A nanobody against an EthD family reductase

The binder covered a patch of helix and loop on an EthD family reductase from a Dehalococcoidia bacterium, where exposed proline and aromatic side chains lie beside acidic ones. All structures and binding effects described here were predicted by computation, and none was measured.

Target sequence: MVDVPNRGGHRRGATMVKLISLVYRKRGVSDADFYGYWRDTHGPLVARTIPFAKRYVQNHPLQWTGFTYDADGIVEMWFDTEDHVRAYLEWRNTAGARDLKEDEDRFQDFRKTRRFVVREHQFETTGRPWNAGAGLPHGAG

Starting nanobody: DVQLQASGGGSVQAGGSLRLSCVASQNILRMMSMGWYRQVPGSQRERVALIFRTATDYAGSVEGRFTISRDNAKNSIYLQMNNLKPEDSAVYYCRADNSDDYWGQGTQVTVSS

The two are predicted to dock like this:
């Protein structure tokens, strides 16, 4: 079962923690090679190899005229607690992560990777107008 | 230079339980990643459980049925296997990692219909 943060009041792990990674293409790798390899080869490897994460998502930028992106992609991973994020990051320094790190090095510039450990705060978008008229003192002439 | 000794395998009927043990020859540091892997002849080893610090992780095929635990005082990790199925039959290996990896000798688990 995968927790989905915006599924109303039935969320598991209501205080989930997310690791966001900004990823960068290795010099000399074309767009087609980078995104194809990431999706079709690296993604499945990550999904079957990483421990402790409950969900793994790759965000591939869309090509929009006038937009300048500071990263080549964004990875999101969800964890139940900050301790699980810490355990994952430390696991990356063990022999258990060797194949994963070797695969990253084929297409990513890991030296540029930037990470955020975050908690989501969600707000429902309703499109409803402000409650106009509230708060004026009665009897203002 | 860590030596690992796995034990506790055996034969059980489907639905049964077994508990595997893995004892280290030296103190297992709380910072080592420890896990259980299994292998059926002709296949690669697959990770079934991992413990690192206080965090645990399981293969989907065993989640809810298997529990990994660690006893630092005894330099040991365990795998409690409940509701065993014939497809759980395999040689089970323990593993410990830091920058290097260490493997125990396997212990056979056989689950009959």
């Amino acid at each position: 079962m995968v927790d989905v943060p915006n599924r109303g009041g039935h969320r598991r792990g209501a205080t989930m923690v997310k690791l966001i990674s900004l990823v960068y293409r290795k010099r000399g790798v074309s767009d087609a090679d980078f995104y194809g390899y990431w999706r079709d080869t690296h993604g499945p490897l990550v999904a079957r190899t990483i421990p402790f994460a409950k969900r793994y998502v790759q965000n591939h930028p869309l090509q929009w005229t006038g937009f300048t992106y500071d990263a080549d992609g964004i990875v999101e991973m969800w964890f139940d607690t900050e301790d699980h994020v810490r355990a994952y990051l430390e696991w990356r320094n063990t022999a258990g992560a060797r194949d994963l790190k070797e695969d990253e090095d084929r297409f990513q510039d890991f030296r540029k990777t930037r990470r955020f450990v975050v908690r989501e705060h969600q707000f429902e978008t309703t499109g409803r107008p402000w409650n106009a008229g509230a708060g004026l003192p009665h009897g203002a002439g | 230079d860590v030596q690992l000794q796995a034990s506790g395998g055996g034969s059980v009927q489907a639905g049964g339980s077994l508990r595997l043990s893995c004892v280290a020859s030296q103190n297992i540091l709380r910072m080592m990643s420890m896990g259980w892997y299994r292998q059926v002849p002709g296949s690669q080893r697959e990770r079934v459980a991992l413990i690192f610090r206080t965090a645990t992780d399981y293969a989907g095929s065993v989640e809810g049925r298997f529990t990994i635990s660690r006893d630092n005082a005894k330099n040991s990790i365990y795998l409690q296997m409940n509701n065993l199925k014939p497809e759980d039959s395999a040689v089970y290996y323990c593993r410990a990692d830091n920058s290097d990896d260490y493997w125990g000798q396997g212990t056979q688990v056989t689950v009959s219909s």

Residues are numbered sequentially along each chain, not by an antibody scheme. The nanobody's CDR2 lay across target P51 and F52 and the helical stretch around E90, while CDR3 met the loop at target A95. Substitutions always refer to the binder, and each round was compared with the working design, the best so far.

Round 1 combined T56N in CDR2 with R95Y, D100Y and D101Y in CDR3, and it came out far behind in the prediction. Binder D101 had packed against target A95, while the other three only grazed the target. The variant had no reliable pose, perhaps because three new rings crowded CDR3.

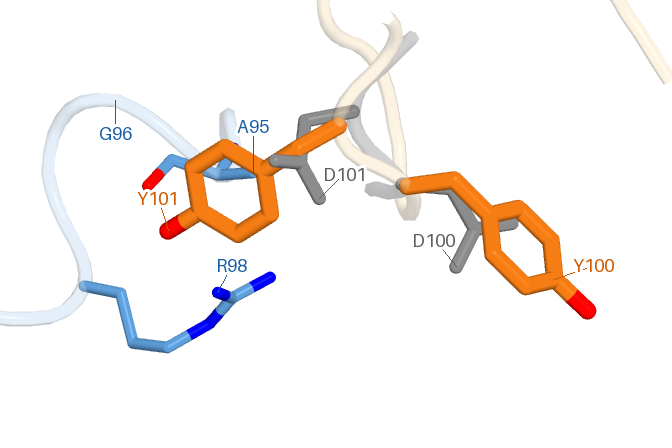
D101Y and D100Y overlaid on the earlier pose near target A95, G96 and R98, with old side chains gray, new ones orange and target residues blue. Each close-up shows one of several predicted models, with close polar atoms joined by dashes; only those that persist from model to model count as bonds in the text.

With F52Q and D57W in round 2, predicted affinity was far lower. Binder F52 had rested against target F52, E90, W91 and T94. Binder D57 had touched target P51 and F52 and hydrogen-bonded to the latter's backbone. The pair traded a nonpolar ring for an amide and a small acid for a bulky ring, and the model could not place the variant with confidence.

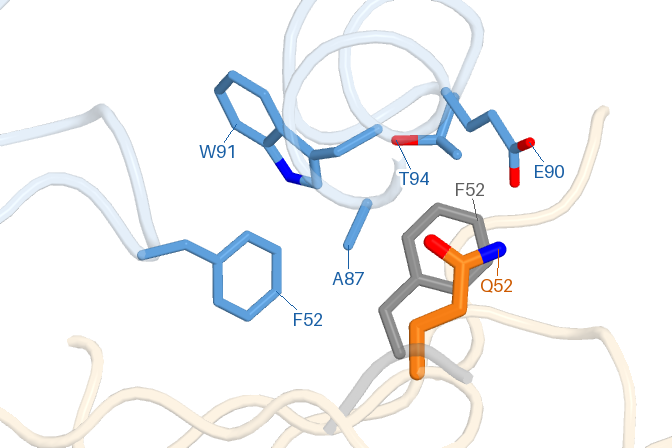
F52Q overlaid on the earlier pose, among target F52, A87, E90, W91 and T94.

Round 3 tried F52L and D101M, which outperformed the start in silico and became the working design. Leucine kept contact with target F52, E90 and W91 and exchanged T94 for A87, while methionine still lay against target A95. Binder M32 also reached target N93 and T94. A smaller nonpolar residue at 52 may have let the loops settle closer, though neither substitution was tested alone.

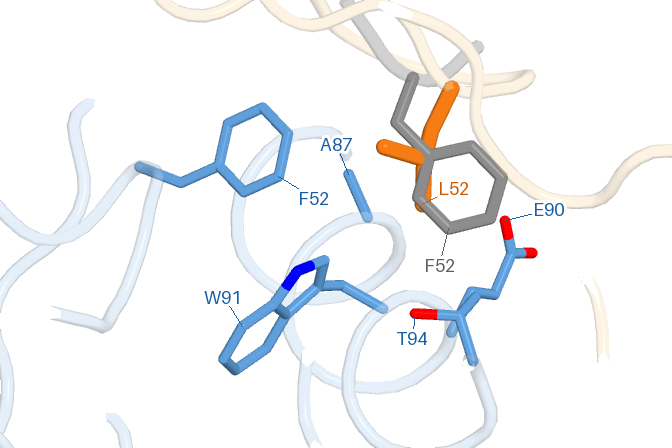
F52L with target F52, A87, E90, W91 and T94.

In round 4, L52Y, A55V, S99W and D100E together fell far behind in the prediction. Tyrosine lost leucine's contacts with target F52 and W91, and tryptophan lost the backbone hydrogen bond from binder S99 to target R98. Valine added contacts with target D83 and A87, while glutamate only brushed A95. The two large rings were plausible causes.

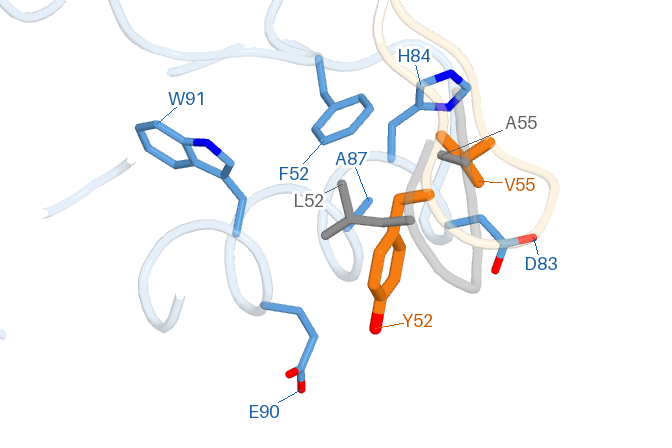
L52Y and A55V with target F52, D83, H84, A87, E90 and W91.

Round 5, T54M with D57V, underperformed badly in silico. Binder T54 had hydrogen-bonded to the backbone of target D83 and A87, and binder D57 to that of target F52. Neither replacement has a comparable polar group, which may be why no dependable pose emerged.

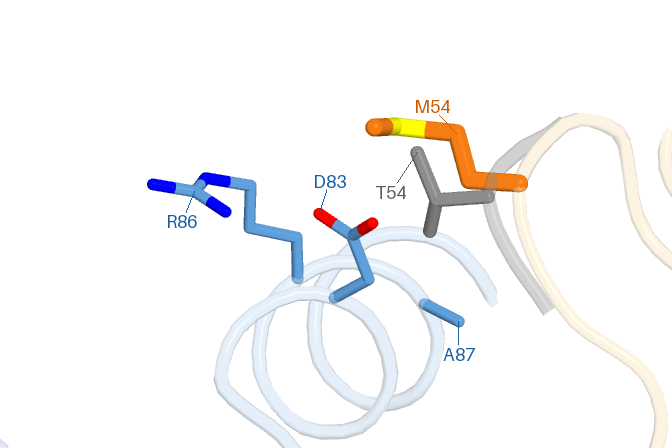
T54M near target D83, R86 and A87.

N98S, alone in round 6, gave a much lower predicted affinity. Its backbone still hydrogen-bonded to that of target A95, but binder T54 and D97 lost their bonds to the backbone of target A87 and G96, respectively. Any effect was probably indirect, through the seating of the loops.

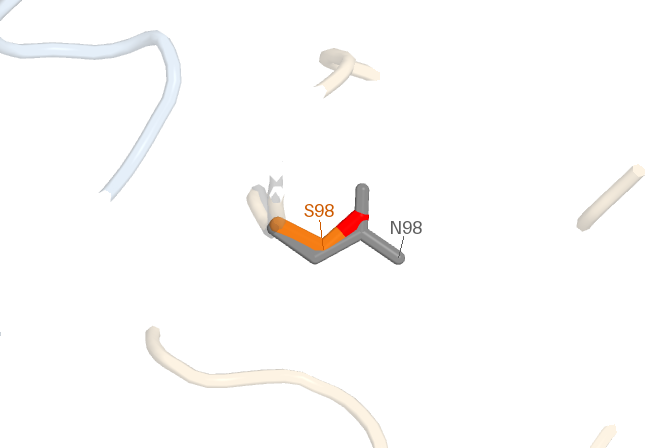
N98S, with no target residue near enough to draw.

Round 7 introduced M101W and came out far behind in the prediction. Tryptophan kept methionine's contact with target A95 and added one with target R98, so the contacts did not explain the loss.

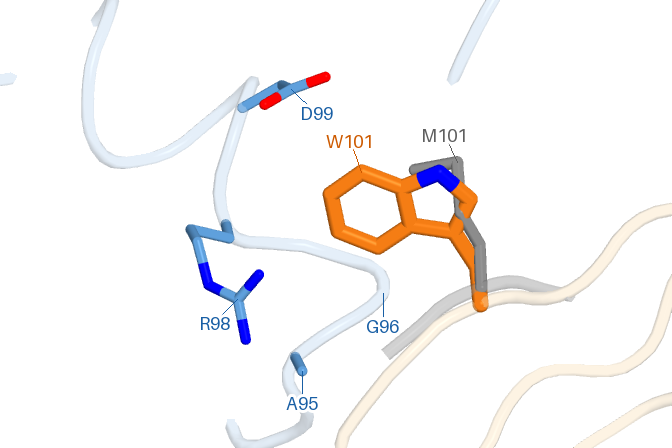
M101W with target A95, G96, R98 and D99, the old binder overlaid on the new pose.

For N98A in round 8, predicted affinity dropped steeply. The asparagine had bonded to target A95 through its backbone, which alanine could also do, yet the variant found no trustworthy pose. The reason was unclear.

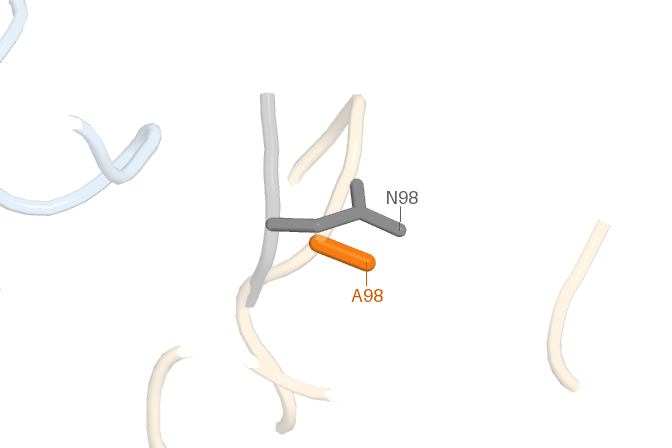
N98A overlaid on the earlier pose, with no target residue near enough to draw.

Round 9 tested A55V by itself; it came out ahead in the prediction and was carried forward. Alanine had touched target F52 and H84, and valine's two extra methyl groups extended that to D83 and A87, apparently filling spare room. This seemed to outweigh binder L52 losing target F52 and A87. It also suggested that the trouble in round 4 lay with the accompanying substitutions.

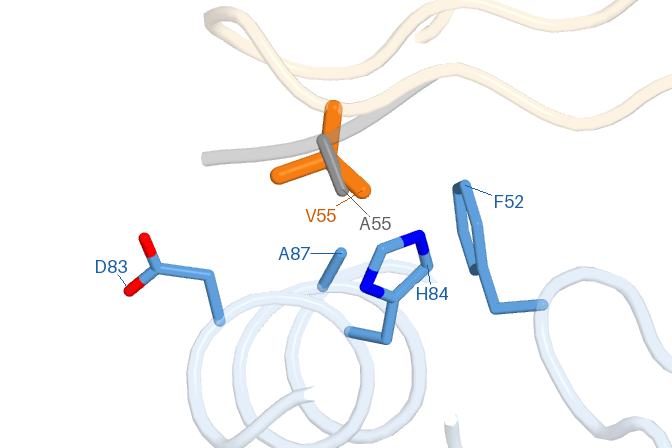
A55V with target F52, D83, H84 and A87.

V55L, in round 10, left predicted affinity about level, so valine stayed. Leucine kept target F52, D83 and H84 but lost A87, while binder L52 regained target F52 and A87. The neighboring side chains seemed to share one nonpolar surface.

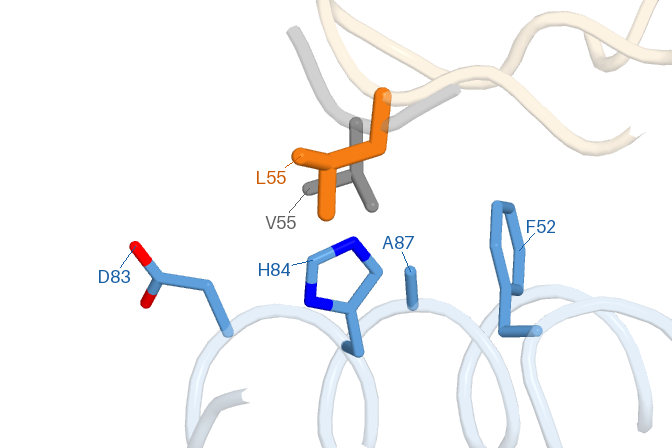
V55L with target F52, D83, H84 and A87.

Round 11 brought N98Y, which roughly tied in silico and was not kept. The backbone bond to target A95 persisted, as suits a contact that needs no particular side chain. Binder D97 gained contact with target G96, and binder D100 formed a salt bridge with target R98, without a clear benefit.

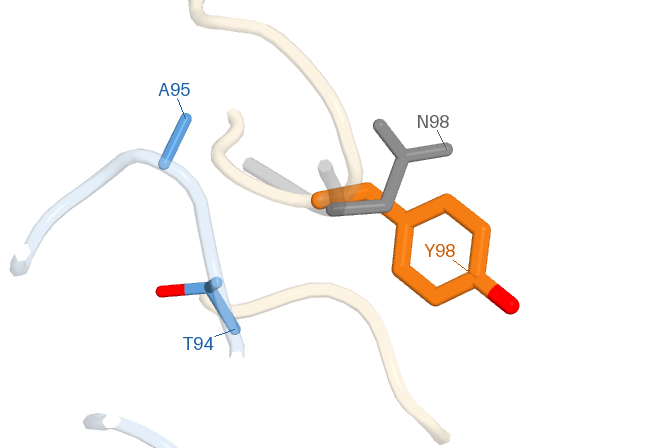
N98Y beside target T94 and A95.

With M101P in round 12, the prediction hardly moved, and methionine was retained. Proline lay against target A95 just as methionine had, suggesting that this contact did not need a long side chain.

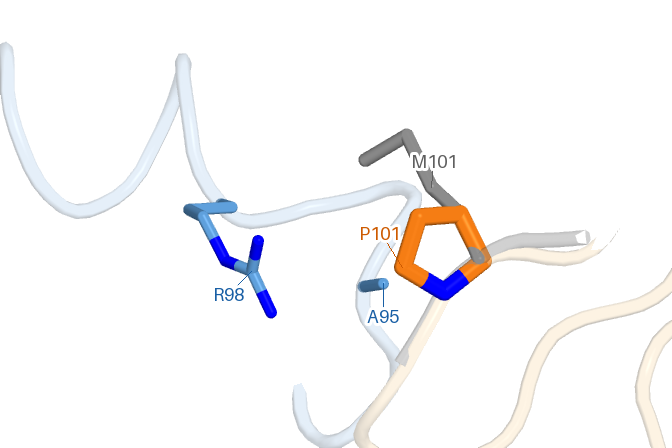
M101P with target A95 and R98.

Round 13 combined M32P, L52V, S99V and M101D, raised predicted affinity and supplied the new working design. In CDR1, proline touched target E90 where methionine had no longer held a steady contact, and binder S33 gained target T94. V52 kept target E90 and exchanged W91 for F52 and A87. V99 gave up serine's hydrogen bond, but the restored D101 formed a salt bridge with target R98 while still touching A95. Compact packing and charge pairing may both have helped, though their shares could not be separated.

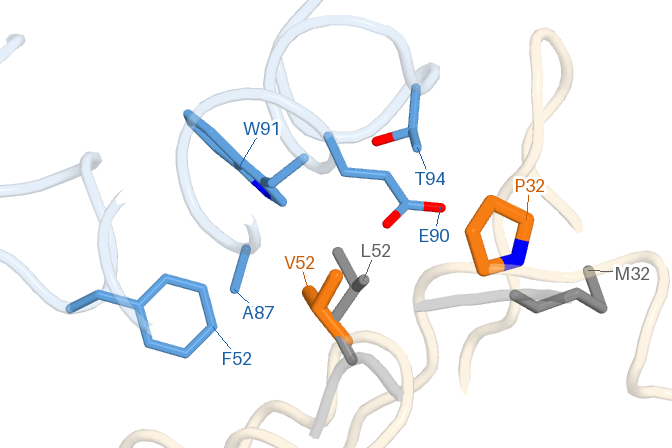
L52V and M32P with target F52, A87, E90, W91 and T94.

In round 14, L50V, R95Q, D97M and N98A together underperformed in silico. The shorter V50 kept target F52 but lost P51, as did binder D57. Q95 lost arginine's glancing contacts, and M97 only skimmed target T94, where aspartate had packed. A98 kept the backbone bond to target A95. Thinner coverage of target P51 and T94 was a plausible cause.

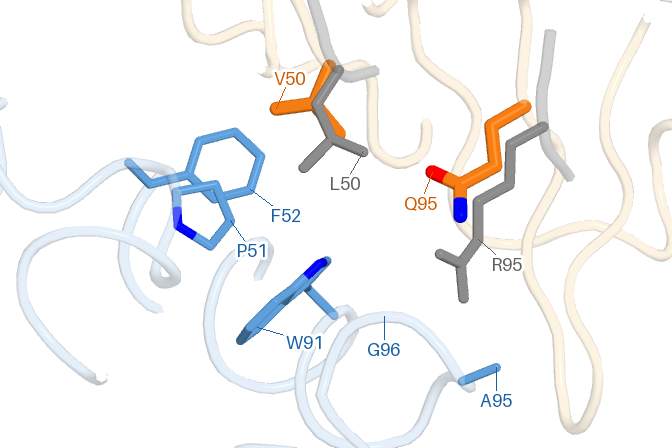
L50V and R95Q with target P51, F52, W91, A95 and G96.

Round 15 made P32F, D57Y, N98E and V99F, and predicted affinity was far lower. Rings replaced the proline against target E90, the aspartate bonded to target F52 and a lightly engaged valine, while glutamate added charge beside target A95. No convincing pose remained, possibly through crowding.

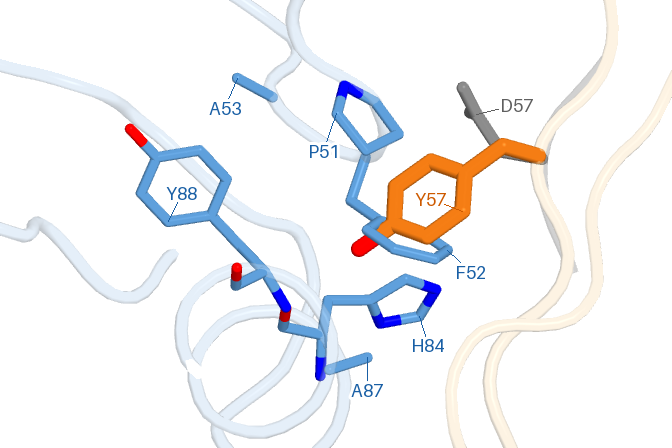
D57Y overlaid on the earlier pose, among target P51, F52, A53, H84, A87 and Y88.

Round 16 returned to N98S, which ran about even in the prediction and was not adopted. The backbone bond to target A95 was again preserved. The contrast with round 6 suggested that the effect of this side chain depended on the rest of the binder.

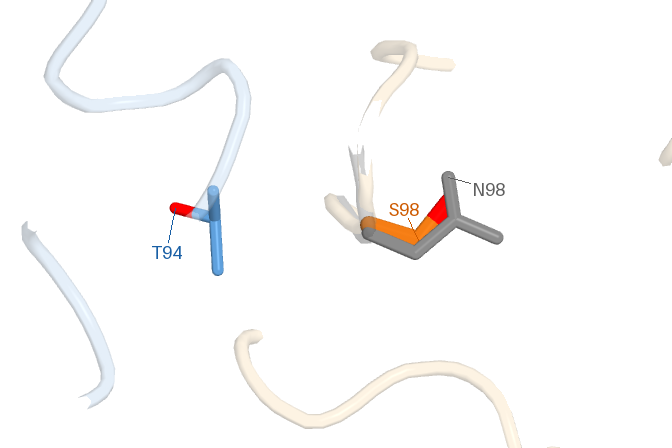
N98S near target T94.

The best design was therefore that of round 13, differing from the start by M32P, F52V, A55V and S99V. It came out far ahead of the start in the prediction, with a confidently modelled interface.

Final nanobody: DVQLQASGGGSVQAGGSLRLSCVASQNILRMPSMGWYRQVPGSQRERVALIVRTVTDYAGSVEGRFTISRDNAKNSIYLQMNNLKPEDSAVYYCRADNVDDYWGQGTQVTVSS

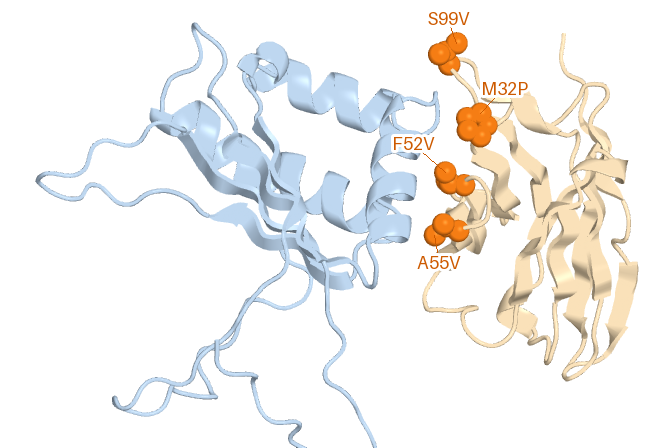
The final complex, with the target pale blue, the binder pale orange and side chains that differ from the start as orange spheres.

The predictions favored modest nonpolar side chains over target P51, F52, H84 and A87: leucine at binder 50, valine or leucine at 52, and valine or leucine at 55, the only position where a lone substitution gave a gain. Around these, the favored design paired binder R53 with target E90 and binder D101 with target R98, set binder P32, S33 and D97 against target E90 and T94, and bonded binder R47, D57 and N98 to the target backbone at T49, F52 and A95. Asparagine was the safest choice at 98, since replacements at best tied.

The predictions argued against tryptophan at binder 101 and against adding several bulky rings at once. They also favored keeping binder D57, since every variant that replaced it lost its pose, although each carried other substitutions too.